Nanobody recognition of ribosomal silencing factor RsfS

A tryptophan on a helix late in the chain is the landmark of the site examined here on RsfS, a ribosomal silencing factor from Bacteroidota. The site also takes in a second tryptophan and its hydrophobic and charged neighbours on a group of strands. The binder is a nanobody of 124 residues. All structures and binding outcomes below come from prediction, and none has been measured.

Target sequence: MGKGRKESTGVTDSIVRGLLEKKGEKVALIDLRNIENRICDWFVISHAASTRLVDSLVWSVEDVVRRETGVKPCRIEGRENCIWVLLDYGDILVHIFQKPYREFYDLESLWADGRITFIDDNMEKKG

Starting nanobody: QVQLVESGGGLVQPGGSLRLSCAASGFTFRLYTMGWFRQDPGKEREFVAALRPAGSSTAYADSVKGRFTISRDNAKNTLYLQMNNPKPEDTAVYYCARGPPRANPYSLAGYDYWGQGTQVTVSS

Residues are numbered sequentially along each chain, without an antibody numbering scheme. Every swap is in the binder, and each candidate is compared with the parent sequence, the best design up to that point.

At the outset, the binder's CDR1 lies over the strands. Its Thr28 and Tyr32 hydrogen bond to the target's Glu77, its Arg30 pairs with the target's Asp88, and its Leu31 rests among the target's Trp84, Leu86, His95 and the helical Trp111. CDR2 also reaches that last tryptophan, while CDR3 runs along the target from Tyr105 to Trp111.

(1) For binding to the target, Gly26Phe in CDR1 is predicted to be beneficial. Both residues hydrogen bond through their backbone to the target's Arg75, and the ring adds no steady contact, so the interface does not explain the gain. Replacing a flexible glycine may help to settle the loop. Phe26 enters the parent sequence.

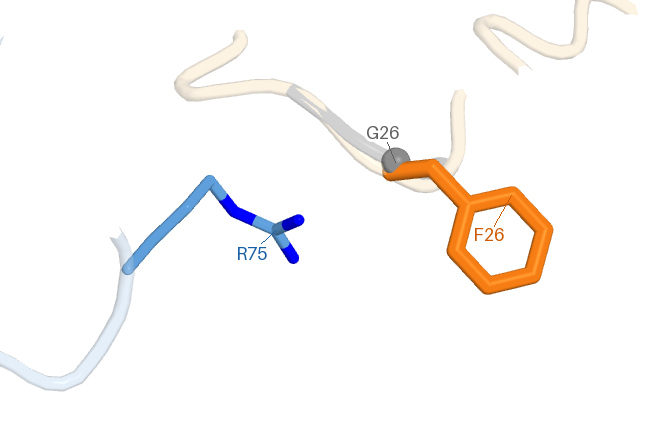
Gly26Phe beside Arg75, with the old side chain in gray, the new one in orange and the target in blue. In every panel, a dashed line is a polar contact in that particular model; the description keeps to bonds found in a majority of the models.

(2) Following Phe26Gly, Leu31Val, Ala54Ser and Arg102Lys, the predicted affinity of the binder is roughly maintained. Gly26 only grazes the target's Arg75. The shorter Val31 keeps the target's Leu86 and meets Ile39, but loses Trp84, His95 and Trp111. In CDR2, Ser54 holds the target's Trp111 and gives up Leu110, and in CDR3 Pro101 leaves Trp111. Lys102, however, adds a salt bridge to the target's Asp106 and a hydrogen bond to Ser109. Polar gains may offset hydrophobic losses, and the parent sequence stands.

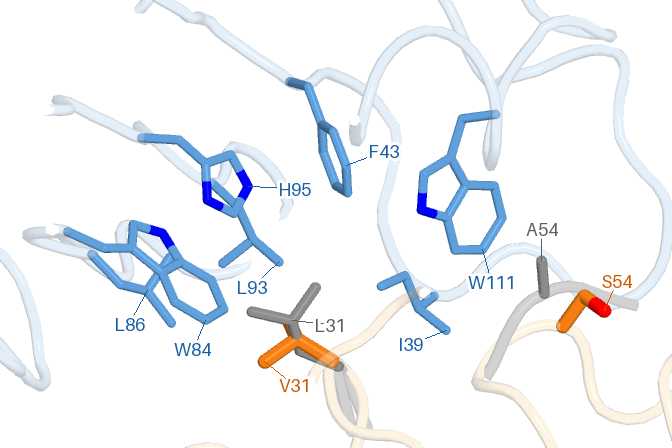
Leu31Val and Ala54Ser with the target's Ile39, Trp84, Leu86, His95 and Trp111.

(3) The modelled affinity of the Leu31Trp variant, set against the parent sequence, comes out far behind. Leucine sits among the target's Trp84, Leu86, His95 and Trp111, whereas with tryptophan the binder cannot be placed reliably. Hydrophobicity alone is evidently insufficient, and the fused rings are probably too large for this hollow. Leu31 is kept.

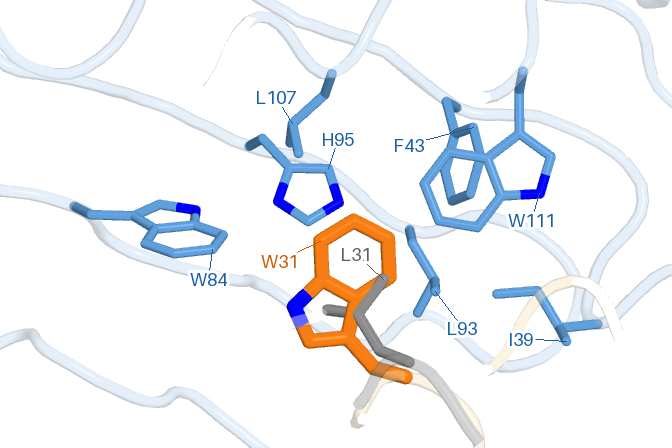
Leu31Trp among the target's Ile39, Phe43, Trp84, His95 and Trp111.

(4) When Phe27Gln, Arg30Lys, Pro100Ile and Pro101Ile are introduced, predicted binding declines steeply. No dependable complex emerges, so only the old contacts can guide interpretation. Phe27 lies at the fringe, but Arg30 joins its salt bridge to hydrogen bonds with the backbone of the target's Ile39 and Gly90, a network that lysine's single amino group may not sustain. The prolines, which stiffen CDR3, touch the target's Tyr105 (Pro100) and Trp84, Leu107 and Trp111 (Pro101). The loss cannot be assigned to one swap, and none is adopted.

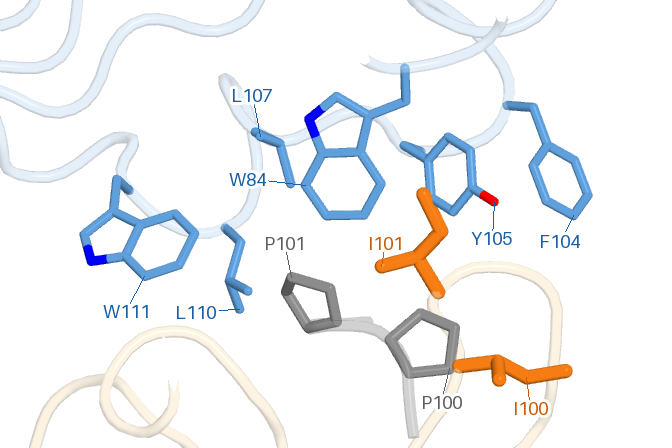
Pro101Ile and Pro100Ile, overlaid on the parent's pose, near the target's Trp84, Tyr105, Leu107 and Trp111.

(5) Modelling suggests that, upon Thr28Phe, Leu31Arg, Ala54Phe and Pro100Phe, the binder loses much of its affinity. Its position on the target becomes uncertain. Arg31 would bring a charge into the largely hydrophobic hollow, and Phe28 would forfeit threonine's side-chain hydrogen bond to the target's Glu77. Rings at 54 and 100 might crowd the target's Trp111 and Tyr105, which the smaller residues already touch. Any of these could contribute, and the candidate is set aside.

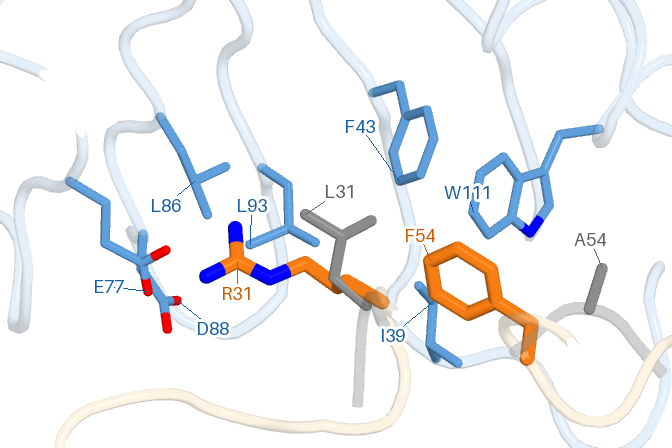
Leu31Arg and Ala54Phe, superposed on the parent's pose, with the target's Ile39, Phe43, Leu86 and Trp111.

(6) For binding to the target, the combination of Leu31Phe, Ala54Thr, Ser56Arg and Asn104Asp is predicted to be beneficial. Phe31 retains all of leucine's partners and extends to the target's Ile39, Phe43, Leu93 and Leu107, suggesting that a single ring fills the hollow without overfilling it. Thr54 moves from the target's Leu110 and Trp111 to Asn37. Where Ser56 had no lasting contact, Arg56 lies against the target's Leu110 and Trp111, hydrogen bonds to the Leu110 backbone and pairs with Asp113. The binder's position 104 stays clear of the target.

Nearby, the binder's Tyr32 settles against the target's Glu77, while Tyr32 and Pro101 leave Trp84 and Thr28 leaves Leu86. Phe31 and Arg56 are plausible sources of the gain, although neither is tested alone. All four swaps are carried forward.

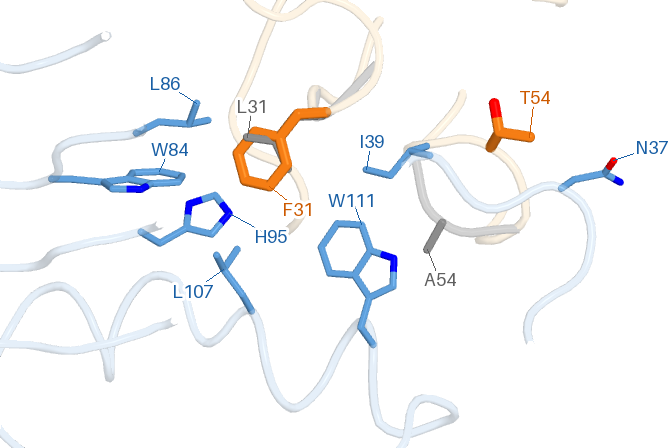
Leu31Phe and Ala54Thr with the target's Asn37, Ile39, Trp84, Leu86, His95 and Trp111.

(7) Following Phe26His, Arg30Met, Thr54Gly and Pro100Val, the computed affinity decreases sharply. The model finds no convincing way to seat the binder. Methionine can mimic the aliphatic stem of Arg30 but cannot replace its salt bridge to the target's Asp88 or its bonds to the target backbone. The other swaps alter lighter contacts, with the target's Arg75 (now only brushed by Phe26), Asn37 and Tyr105. Position 30 is thus a suspect, without proof, and the parent sequence is unchanged.

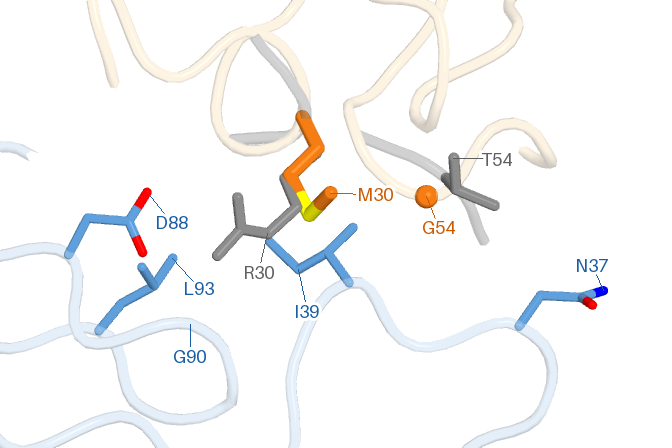
Arg30Met and Thr54Gly, overlaid on the parent's pose, with the target's Asn37, Ile39, Asp88 and Gly90.

(8) The predicted affinity of the Arg30Gln variant comes out far behind that of the parent sequence. This one swap is enough to leave the complex without a credible arrangement. Glutamine can donate hydrogen bonds, but it is shorter and uncharged. Arginine's reach and guanidinium group appear necessary to engage the target's Asp88 and the backbone of Ile39 and Gly90 together, a reading consistent with the lysine and methionine candidates. Arg30 stays.

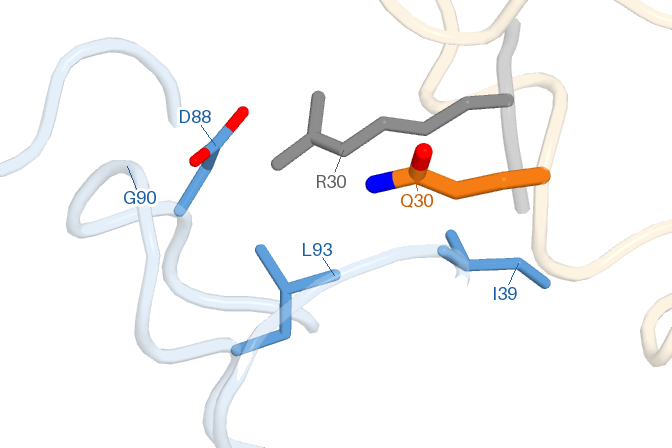
Arg30Gln beside the target's Ile39, Asp88, Gly90 and Leu93.

(9) When Thr28Val, Arg52Glu, Thr58Ala and Pro100Ile are introduced, predicted binding improves. Valine gives up threonine's side-chain hydrogen bonds to the target's Glu77 and Asp88 but keeps the backbone bond to Glu77. Similar in shape and less polar, it nestles among the target's Arg75, Glu77, Leu86, Asp88 and Leu93. The binder's Arg98 also gains a salt bridge to that glutamate.

In CDR2, Glu52 loses arginine's faint contact with the target's Leu110, and position 58 remains away from the interface. CDR3 shifts: Ile100 only skims the target's Tyr105, Pro101 trades Trp111 for Trp84 and Tyr105, and Arg102 leaves Leu110. Closer packing at 28 and the new salt bridge may account for the gain, but no swap is isolated. All four join the parent sequence, so Pro100Ile, also present in candidate 4, is tolerable at least in this setting.

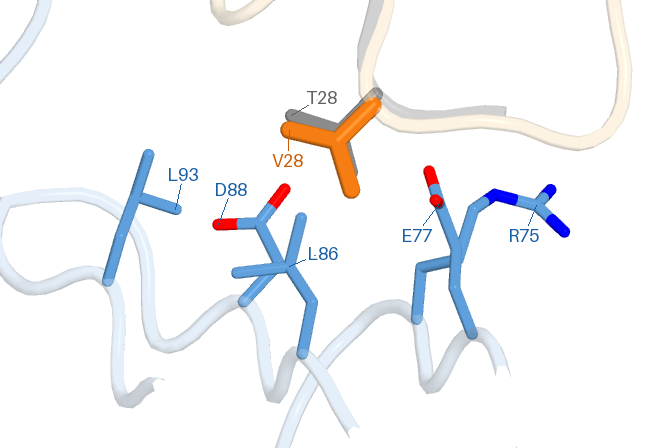
Thr28Val among the target's Arg75, Glu77, Leu86, Asp88 and Leu93.

(10) Modelling suggests that, upon Phe27Leu, Tyr32Phe, Arg56Met and Ile100Glu, the binder suffers a large loss of affinity. No binding mode can be trusted. Phe32 lacks the hydroxyl that bonds to the target's Glu77. Met56 removes a positive charge that by now lies against the target's Glu36, and Glu100 puts a negative one near Tyr105. Phe27 scarcely meets the target but may support CDR1 from within. These effects cannot be separated, and the swaps are discarded.

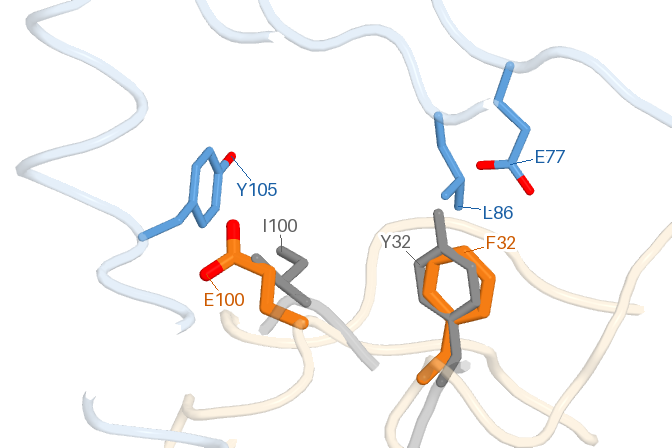
Tyr32Phe and Ile100Glu, superposed on the parent's pose, with the target's Glu77, Leu86 and Tyr105.

(11) For binding to the target, Arg102Gln is predicted to be about neutral. Arginine leans on the target's Tyr105 and Asp106, while glutamine hydrogen bonds to the backbone of both and touches Tyr105 and Leu110. A positive charge therefore seems dispensable here, provided another flexible polar side chain takes its place. With no clear gain, Arg102 is retained.

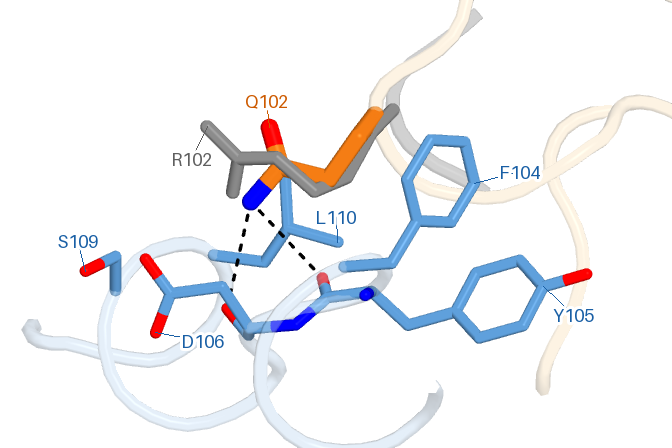
Arg102Gln beside the target's Tyr105, Asp106, Ser109 and Leu110.

(12) Following Phe27Tyr, Tyr32Asp, Ile100Asn and Pro101Thr, the modelled affinity decreases greatly. The complex is too uncertain for new contacts to be read. Asp32 would replace a hydrogen-bond donor with a like charge beside the target's Glu77, and Thr101 would remove the proline ring from the target's Trp84 and Tyr105. Positions 27 and 100 have only marginal contacts to lose. Repulsion and a looser CDR3 are both possible causes, and nothing is carried forward.

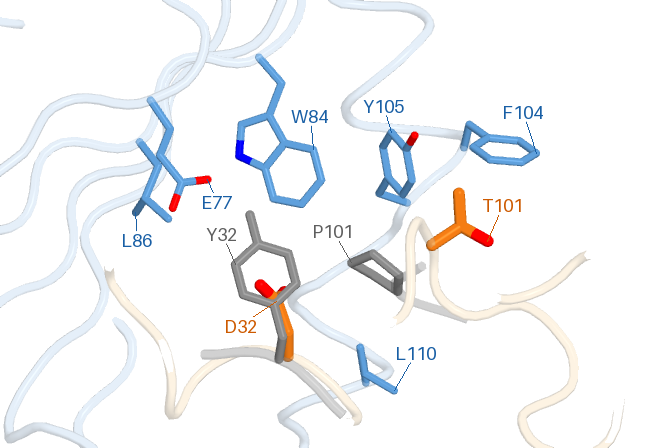
Pro101Thr and Tyr32Asp, overlaid on the parent's pose, with the target's Glu77, Trp84 and Tyr105.

(13) The predicted affinity of the variant bearing Phe26Gln, Val28Trp, Arg56His and Arg98His comes out far behind. Again the binder has no well-defined placement. Tryptophan is probably too bulky for the niche that Val28 occupies beside the target's Leu86 and Leu93. Histidine, short and mostly neutral, is unlikely to preserve Arg98's salt bridge with the target's Glu77 or Arg56's reach to Glu36. Gln26 also undoes an earlier favourable swap. The parent sequence stands, with no single cause established.

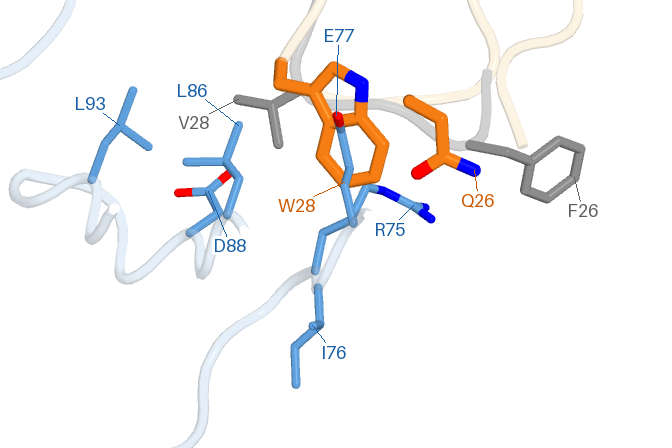
Val28Trp and Phe26Gln, superposed on the parent's pose, with the target's Arg75, Glu77, Leu86 and Leu93.

(14) When Arg102Phe is introduced, predicted binding declines markedly. The ring keeps the target's Tyr105 and exchanges Asp106 for Leu107 and Leu110, which looks like a good hydrophobic match. Elsewhere, however, Pro101 loses the target's Tyr105, Val28 loses Leu93, and the salt bridge from Arg98 to Glu77 disappears. Accommodating the ring may pull the binder out of register, so that local contacts come at the expense of distant ones. The swap is not kept.

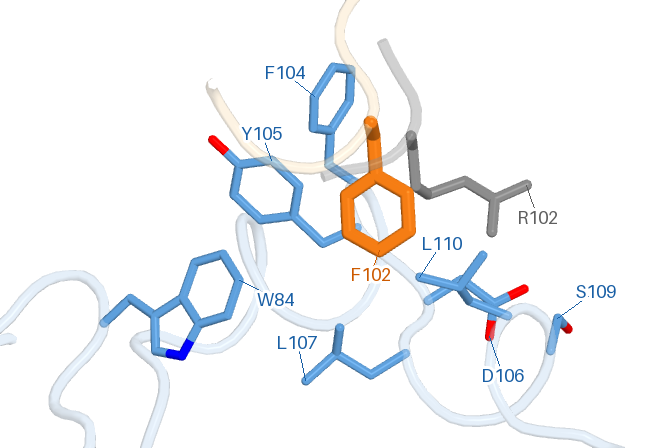
Arg102Phe with the target's Tyr105, Asp106, Leu107 and Leu110.

(15) Modelling suggests that, upon Ala109Gly, the binder essentially retains its affinity. Neither residue at this CDR3 position makes a persistent contact with the target, and the loop appears to tolerate losing the methyl group. The parent sequence keeps its alanine.

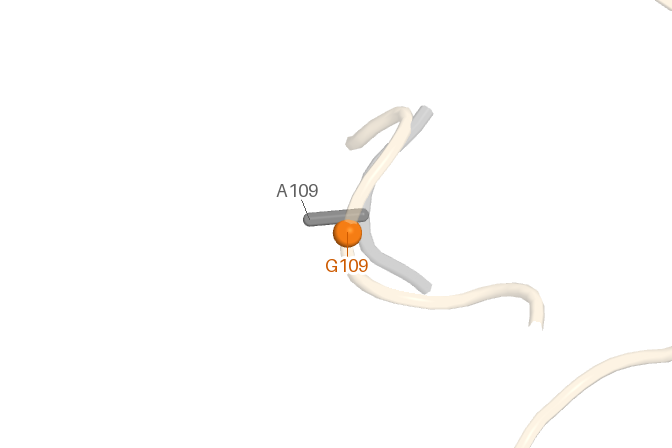
Ala109Gly, with no target residue near enough to be drawn.

(16) For binding to the target, the combination of Val28Thr, Pro53Gln, Arg56Ser and Arg102Gly is predicted to be detrimental. Thr28 regains a side-chain hydrogen bond to the target's Glu77 but loses valine's packing, and Tyr32 no longer rests against that glutamate. Gln53 preserves proline's contact with the target's Trp111. Ser56 leaves the target's Glu36 and merely brushes Asn37, while Gly102 gives up Tyr105 and Asp106 for a glancing contact with Leu110. A general thinning of the interface is the likely cause, and the candidate is dropped.

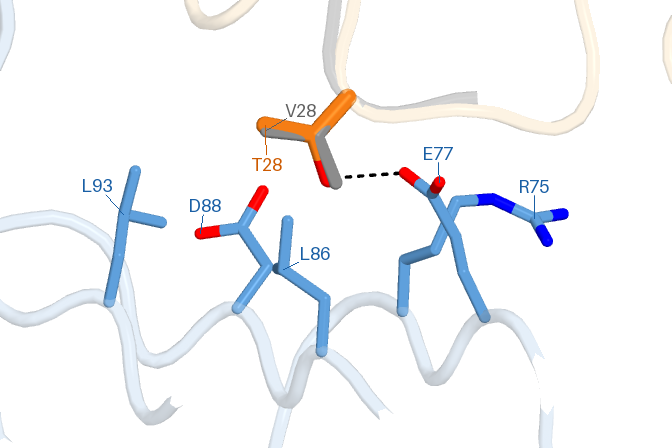
Val28Thr among the target's Arg75, Glu77, Leu86, Asp88 and Leu93.

The best design overall is candidate 9, which is predicted to bind far better than the starting nanobody, through a confidently modelled interface. It carries Gly26Phe, Thr28Val, Leu31Phe, Arg52Glu, Ala54Thr, Ser56Arg, Thr58Ala, Pro100Ile and Asn104Asp.

Final sequence: QVQLVESGGGLVQPGGSLRLSCAASFFVFRFYTMGWFRQDPGKEREFVAALEPTGRSAAYADSVKGRFTISRDNAKNTLYLQMNNPKPEDTAVYYCARGIPRADPYSLAGYDYWGQGTQVTVSS

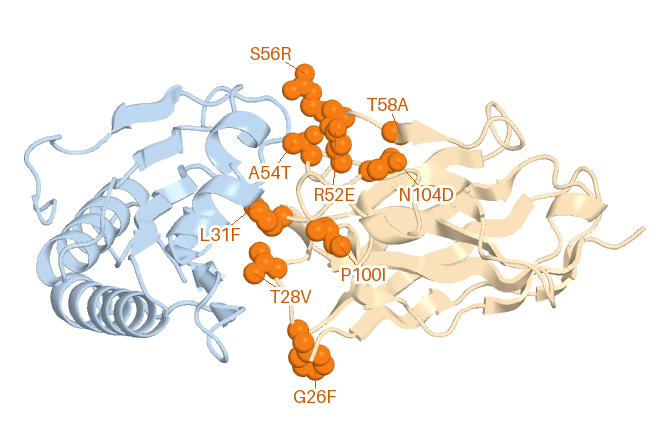
The whole final complex, with the target in pale blue, the binder in pale orange and the side chains that differ from the start as orange spheres.

The predictions favour a binder whose CDR1 carries the interface. Arginine at 30, the anchor best supported by a single swap, engages the target's Asp88 and adjacent backbone. Phenylalanine at 31 fills the hollow lined by the target's Phe43, Trp84, Leu86 and Trp111, while compact valine at 28 fits beside Leu86 and Leu93. The target's Glu77 is best met by a donor and a positive charge, supplied by Tyr32 and Arg98, although the evidence for positions 28, 31, 32 and 98 comes largely from combined swaps. At the margins, the models favour phenylalanine over glycine at 26, proline at 101 against the target's Trp84 and Tyr105, and a flexible polar side chain at 102. They argue against replacing Arg30, tryptophan at 31 and phenylalanine at 102, and, more tentatively, against large rings at 28, a charge in the hollow or an acid facing the target's Glu77.